# Side-chain changes in a minibinder for a cyanobacterial glycosyl transferase

A loop proline sat in the middle of the binding site on this target, a family 2 glycosyl transferase from Cyanobacteriota. Around it lay exposed backbone, a second proline and a helix bearing aromatic side chains. Every structure and effect on binding described here was computed by a structure prediction model, and none was measured.

The target sequence: MPTNFYDDLIDNPTPRCPCMLVLDVSGSMDGEPIKELNEGVNQFIQAVMQDDFASYAVDIGIITFGGKAQEIVPIKSVQQVDVSTLSATGSTPMGEAVNKAIQVLEKRKQEYKNSGVSYYQPWLVLMSDGEPTDNYKVAATKLRQLAETRKMLVIAVGIGDSCNFSKLSEFCPSDNPPRQLTGLKFQEFFKWLSQSVGEVITKSTPGVSFQATQSTNGWESF

The starting binder, 91 residues long: MLTYEEAKEKMKELLLEAIKLIGELKNVDAQSLRFLSYFIREYNELVENPGISDEEASEKYEEYDRIFKIFLIYLKQYKEEQKKKEELENN

Here is the predicted structure of the unmutated complex.
């Protein structure tokens, strides 16, 4: 019996850049923060889709944490991503979300290897307006070690004035500490992110570490 | 916009160039073979479906050409990596 197995890694031959968005949707995000986050995420996806090369190379997954950590977009080609509107609720299980993101990325890397797909350094973008409410330290140590050994690019962003940067910094290597998002400028952050990912596709070799060269363009407070 | 025959001829030219470029590699890796498989498959599918419109054929060529440009970027990077590897092994 002939079978026509069909998956994204067979139909699209390009090397991949896996990008996980790990997004705080806890109750404190209610109102303008969650509205701006939704607009920014959609703009990020659209910006990547408009790039002739990144639209073929970028894989996006989305995990939210608010009450529980939840994979709302399984990691896949940006061309196939459909994001429902995010709602704010619950506590801030940041460690649970990071563990889930690492697990998703490790599984995707194995899928690339099994399919003969070259890939760039994975990206993990962690955004939070508060502090973890769970037992996060094992997850933070694991993520930091992945970033220190260049197995992952970690971009941590604290939203607004109430974010606990001391705890958020535990997820980051010392040379790339968390950054503050100025004035809910999600659109400017996500524009910067899309441009930085596009640079990876055009300027790096798969499997080699890359640092973003784009200016933060005023979204970062420091 | 291209006609079906123009799109077919242009895709054939890109396929033959991909074959030539891959044939020049000292070591052919799995990623290069994935590109080649894509170029062969898409060209054959166009040839086997001559009833598609000129607009559809043009769209298939445009996608093929975009992926061919990505392939060129990949090959440049791959050749640089192979050159570095050979220099380390010879020194």
């Amino acid at each position: 019996m002939p079978t026509n197995f069909y998956d994204d890694l067979i139909d699209n031959p390009t090397p991949r850049c896996p990008c996980m968005l790990v997004l705080d949707v806890s109750g404190s995000m209610d109102g303008e923060p969650i509205k701006e986050l939704n607009e920014g995420v959609n703009q990020f996806i659209q910006a990547v889709m408009q790039d002739d090369f990144a639209s073929y190379a970028v894989d996006i997954g989305i995990i939210t944490f608010g009450g529980k950590a939840q994979e709302i977009v399984p990691i896949k080609s940006v061309q196939q991503v459909d994001v429902s509107t995010l709602s704010a609720t619950g506590s801030t299980p940041m460690g649970e979300a990071v563990n889930k993101a690492i697990q998703v990325l490790e599984k995707r890397k194995q899928e690339y290897k099994n399919s003969g797909v070259s890939y760039y350094q994975p990206w993990l973008v962690l955004m939070s307006d508060g502090e973890p409410t769970d037992n996060y330290k094992v997850a933070a140590t694991k993520l930091r070690q992945l970033a220190e050994t260049r197995k992952m690019l970690v971009i941590a962003v604290g939203i607004g004035d109430s974010c606990n940067f001391s705890k958020l910094s535990e997820f980051c290597p010392s040379d790339n500490p968390p950054r503050q998002l100025t004035g809910l400028k999600f659109q400017e952050f996500f524009k910067w992110l899309s441009q930085s990912v596009g640079e990876v596709i055009t300027k790096s070799t798969p499997g080699v570490s890359f640092q973003a060269t784009q200016s933060t363009n005023g979204w970062e407070s420091f | 916009m291209l006609t079906y025959e123009e799109a077919k001829e242009k895709m054939k030219e890109l396929l033959l160039e991909a074959i030539k470029l891959i044939g020049e590699l000292k070591n052919v890796d799995a990623q290069s073979l994935r590109f080649l498989s894509y170029f062969i498959r898409e060209y054959n599918e166009l040839v086997e479906n001559p009833g598609i419109s000129d607009e559809e054929a043009s769209e298939k060529y445009e996608e093929y050409d975009r992926i061919f440009k990505i392939f060129l970027i990949y090959l440049k990077q791959y050749k640089e990596e192979q050159k570095k590897k050979e220099e380390l092994e010879n020194n």

The binder's second helix lay against that proline, the target's Pro13, and reached the target's Ser115 to Ser118. Its third helix covered the target's Phe53 and Tyr56 and extended toward the loop holding Thr205. Each round changed the current lead, meaning the best design so far.

1. Gln31Lys/Arg34Tyr replaced two second-helix residues that hydrogen-bonded to the target backbone, Gln31 at Pro13 and Ser118, and Arg34 at Leu9, Asn12 and Ser115. The variant ranked far worse than the start. The model could not place the binder with confidence, so the damage could not be traced to either change.

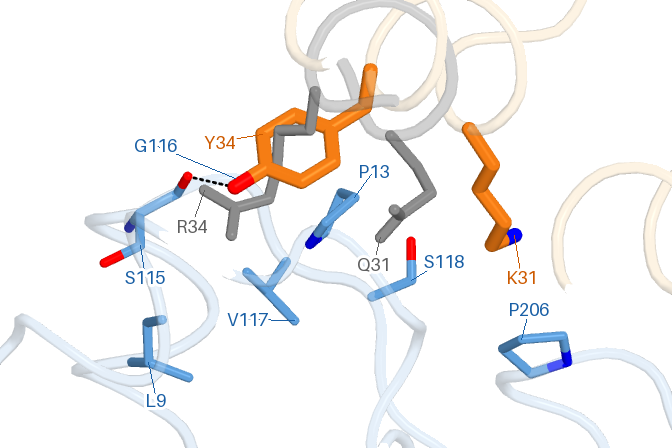
Gln31Lys/Arg34Tyr near the target's Leu9, Pro13 and Ser115 to Ser118, with old side chains gray, new ones orange and target residues blue. In every panel, a dashed line is a polar contact in that particular model; the text follows the consensus of the predictions, so the two can differ.

2. Before Arg41Lys/Glu63Asn, the binder's Arg41 bonded to the backbone of the target's Asp11, and Glu63 rested against the target's Tyr56. This pair ranked better and became the current lead. Lys41 formed a salt bridge with Asp11, while Asn63 added a hydrogen bond to Tyr56. Either polar pairing may have helped.

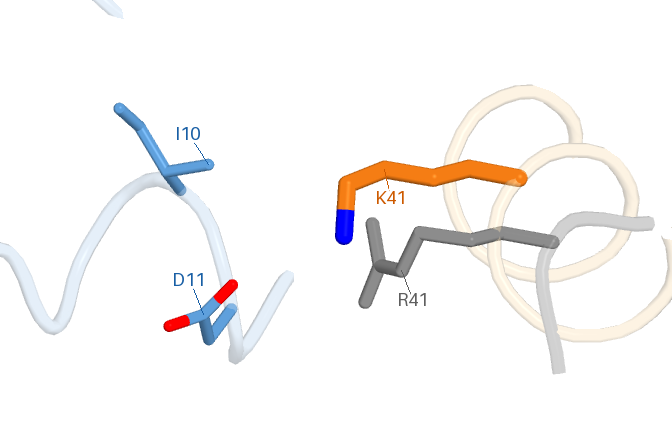
Arg41Lys beside the target's Ile10 and Asp11.

3. Glu81Asn altered a third-helix residue that only grazed the target's Thr205. The ranking hardly moved, and the change was dropped. Asn81 hydrogen-bonded to Thr205, but at the rim of an interface such a bond may simply replace one to water.

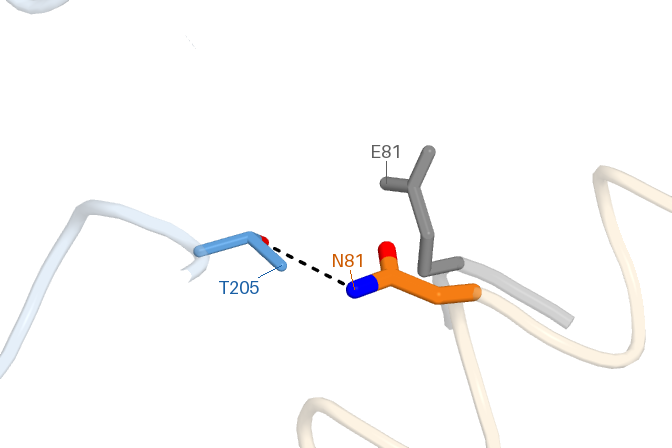
Glu81Asn next to the target's Thr205.

4. Tyr74Leu/Gln77Asn shortened two third-helix side chains. The tyrosine had touched the target's Pro15, and the glutamine had bonded to the target backbone at Ile201 and Ser204. Ranking better, this design took over as the current lead. Leu74 reached the target's Phe53 as well as Pro15, and Asn77 bonded to the backbone of the target's Thr202. Leucine plausibly suited this nonpolar patch, though its share of the gain was not isolated.

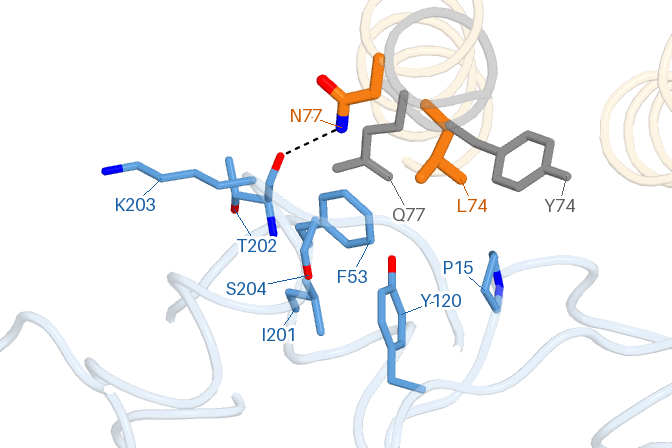
Tyr74Leu/Gln77Asn among the target's Pro15, Phe53 and Ile201 to Ser204.

5. Arg66Glu/Ile73Thr changed an arginine that lay on the target's Tyr56 and salt-bridged to its Asp52, along with an isoleucine on its Phe53. The result ranked worse. Glu66 put a negative charge beside Asp52, and Thr73 offered Phe53 a smaller, more polar surface. Both were plausible costs.

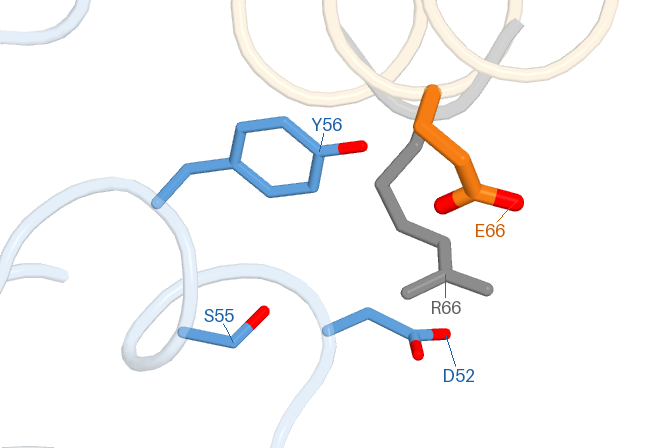
Arg66Glu with the target's Asp52, Ser55 and Tyr56.

6. Phe35Tyr added a hydroxyl to the binder ring that sat against the target's Pro13 and Pro15. It ranked worse than the current lead. Tyr35 gained a hydrogen bond to the target's Thr14 but left Pro15, suggesting that covering both prolines mattered more than the new bond.

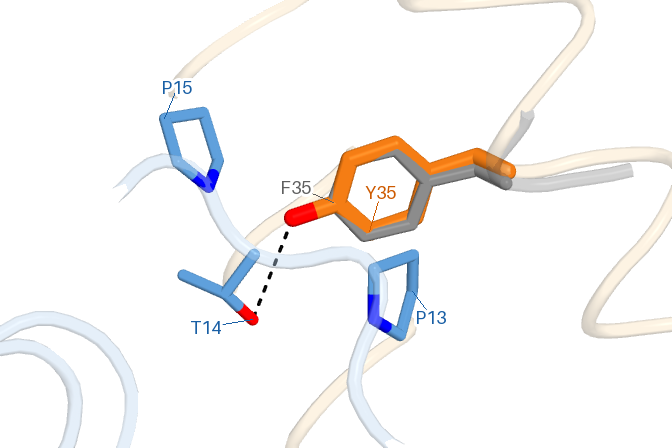
Phe35Tyr at the target's Pro13, Thr14 and Pro15.

7. Glu81Gln removed the charge from a residue that, in the current lead, hydrogen-bonded to the target's Thr205. The two designs ranked about level. Gln81 only brushed Thr205, so that bond probably contributed little.

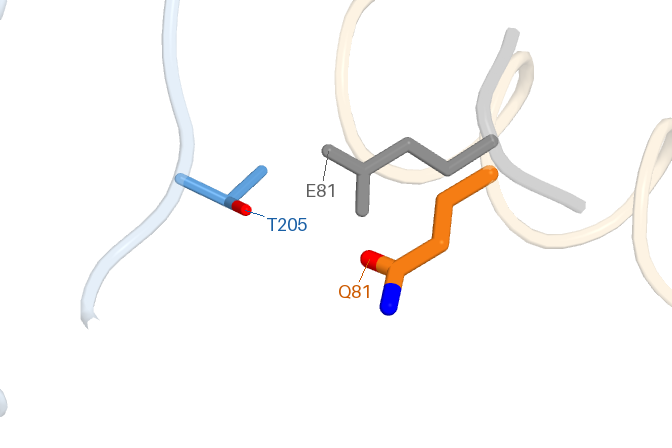
Glu81Gln alongside the target's Thr205.

8. In Arg34Lys/Ile70Trp, the outgoing arginine touched the target's Pro13, Gly116 and Val117, and the isoleucine its Phe53 and Tyr56. This round ranked far worse. Lys34 bonded to the target backbone at Leu9 and Ser115, while Trp70 spread across target residues including Pro15, Phe53 and Tyr120. The binder's Leu74 lost Phe53, so the bulky indole may have disturbed a snug fit, although the lysine could not be ruled out.

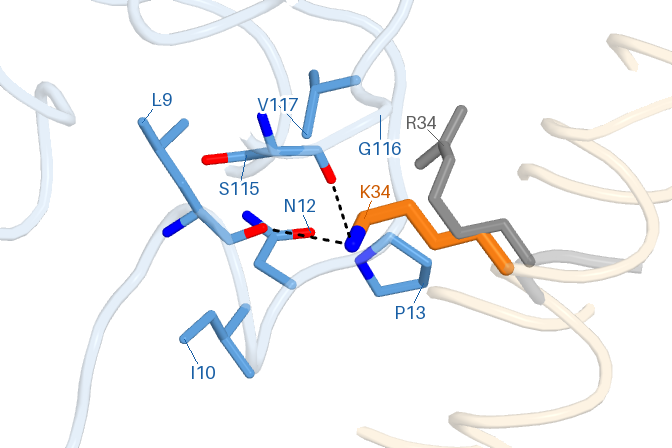
Arg34Lys amid the target's Leu9, Pro13, Ser115 and Gly116.

9. Leu74Gln/Glu81Arg replaced the leucine on the target's Pro15 and Phe53 and the glutamate on its Thr205. The design ranked far worse. Gln74 traded its nonpolar contacts for a hydrogen bond to the target's Tyr120, while Arg81 stayed against Thr205. Since position 81 had tolerated other changes, losing the leucine was the likelier cause.

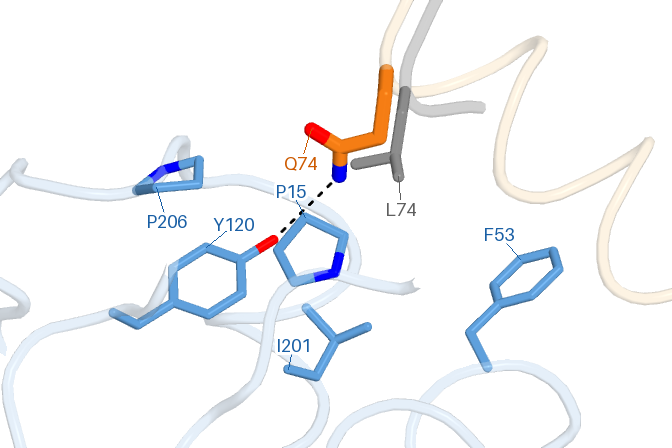
Leu74Gln near the target's Pro15, Phe53 and Tyr120.

10. Arg34Asn shortened the side chain that lay along the target's Pro13, Gly116 and Val117 and bonded to the Gly116 backbone. It ranked about the same, so arginine stayed. Asn34 kept only the backbone bond, implying that neither length nor positive charge was essential here.

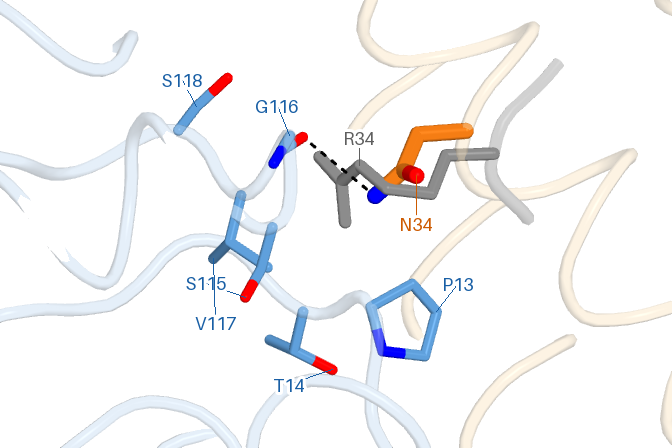
Arg34Asn with the target's Pro13, Gly116 and Val117.

11. Phe35Val/Glu81Gln changed the ring over the target's Pro13 and Pro15, together with the glutamate at its Thr205. The combination ranked worse. Val35 reached only Pro13, and Gln81 kept the Thr205 bond. Glu81Gln alone had been neutral, which pointed to valine being too small to span the prolines.

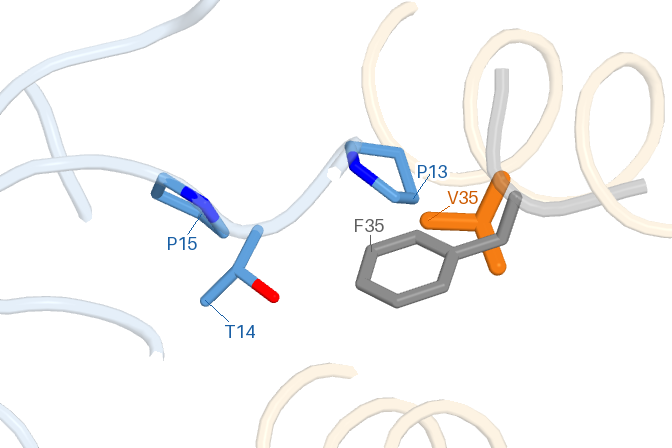
Phe35Val facing the target's Pro13 to Pro15.

12. Phe35Ala/Asn63Asp replaced that same ring and the asparagine bonded to the target's Tyr56. It too ranked worse. Ala35 scarcely reached the target's Pro13, while Asp63 kept the hydrogen bond but no longer nestled against Tyr56. The binder's Leu74 and Asn77 also lost contacts. Uncovering the prolines fitted the earlier pattern, though the aspartate may have contributed.

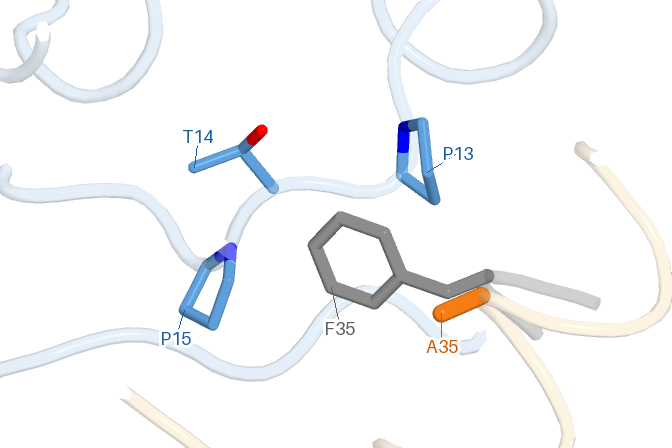
Phe35Ala opposite the target's Pro13, Thr14 and Pro15.

13. Asn63Arg put a long, positive side chain in place of the asparagine on the target's Tyr56. The variant ranked better and became the current lead. Arg63 still leaned on Tyr56 and now bonded to the backbone of the target's Asp11. Its reach probably helped by engaging both parts of the site.

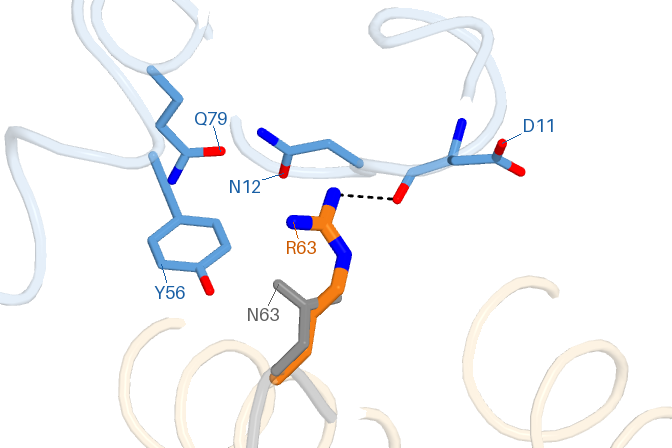
Asn63Arg among the target's Asp11, Asn12, Tyr56 and Gln79.

14. Gln31Tyr/Tyr38Lys exchanged a glutamine touching the target's Pro15 and a tyrosine lying over its Asp11 and Pro13. This pair ranked far worse. Tyr31 stayed on Pro15, whereas Lys38 turned from Asp11 to the target's Ile10. The binder's Lys41 and Arg63 both lost their bonds to Asp11, and its Phe35 left Pro15. That wider disruption likely explained the drop, whichever change caused it.

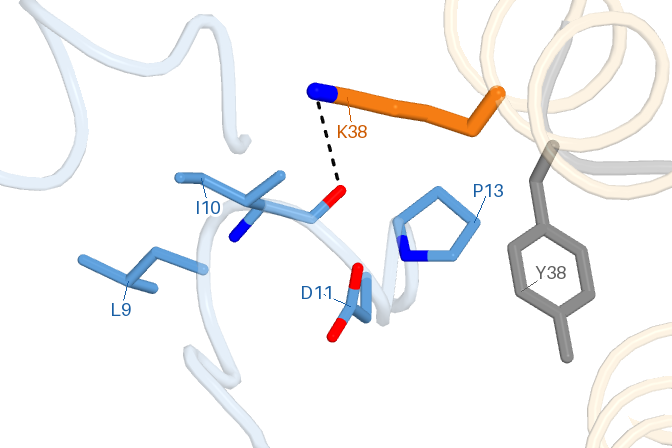
Tyr38Lys by the target's Ile10, Asp11 and Pro13.

15. Asn44Asp/Glu48Ala involved two second-helix residues with no lasting contact to the target. The ranking was essentially unchanged, and neither change was kept. The new residues likewise made no stable contact, presumably leaving little to gain or lose.

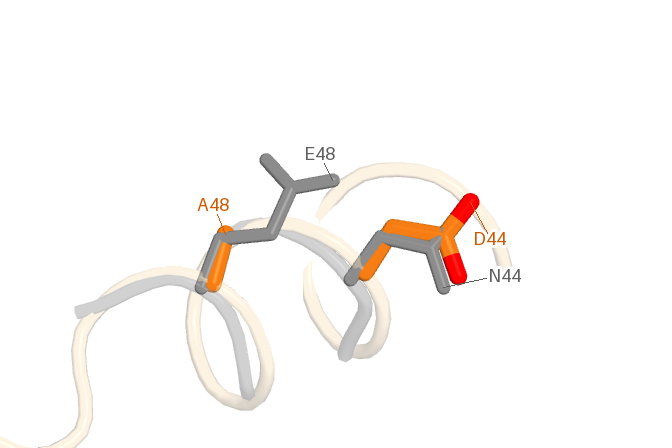
Asn44Asp/Glu48Ala, with no target residue close enough to draw.

16. Arg63Lys swapped the arginine linking the target's Tyr56 and Asp11 backbone for another long cation. It ranked on a par with the current lead, which retained arginine. Lys63 made the same contacts, suggesting that a long hydrogen-bond donor was enough.

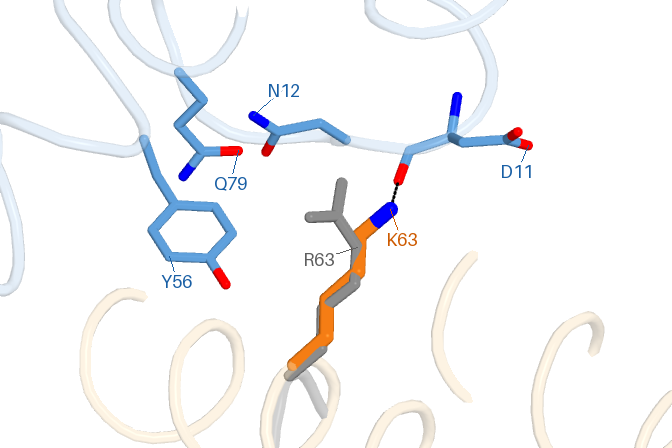
Arg63Lys near the target's Asp11 and Tyr56.

17. Tyr38Trp enlarged the binder ring over the target's Asp11 and Pro13. The design ranked better, and the change was kept. Trp38 preserved both contacts and added a hydrogen bond to the Asp11 backbone. The indole seemed to suit this spot by combining a broad face with a well-placed donor.

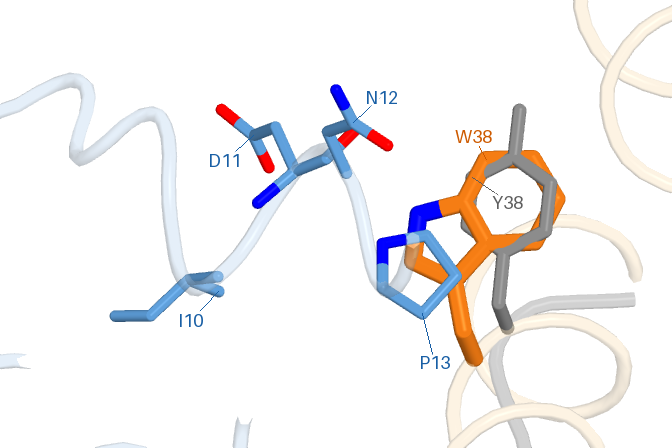
Tyr38Trp against the target's Ile10 to Pro13.

The best design carried Tyr38Trp/Arg41Lys/Glu63Arg/Tyr74Leu/Gln77Asn. It ranked far better than the start, and its interface was predicted with confidence.

Its sequence: MLTYEEAKEKMKELLLEAIKLIGELKNVDAQSLRFLSWFIKEYNELVENPGISDEEASEKYERYDRIFKIFLILLKNYKEEQKKKEELENN

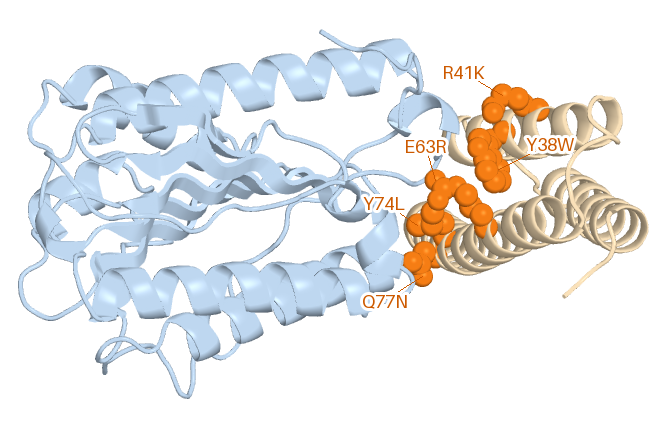
The final complex, with the target pale blue, the binder pale orange and side chains that differ from the start as orange spheres.

The predictions favored a binder that covered the target's prolines and aromatic helix with well-fitted nonpolar side chains. That meant the binder's Phe35 across Pro13 and Pro15, its Trp38 on Pro13 and Asp11, and its Leu74 between Pro15 and Phe53, supported by isoleucines at 67, 70 and 73. The preferred designs also set positive side chains by the target's aspartates: Lys41 paired with Asp11, arginine or lysine at 63 reached the Asp11 backbone, and Arg66 paired with Asp52. Binder position 34 accepted arginine or asparagine as a donor to the target backbone, while the neutral swaps at 44, 48 and 81 suggested room for variation.

The clearest thing to avoid was a smaller or hydroxyl-bearing side chain at binder position 35. Paired changes also cast doubt on a polar residue at 73 or 74, an acid at 66, tryptophan at 70, lysine at 38, and lysine or tyrosine at 31 or 34. Overall, the predictions favored new hydrogen bonds when the nonpolar contacts around them stayed intact.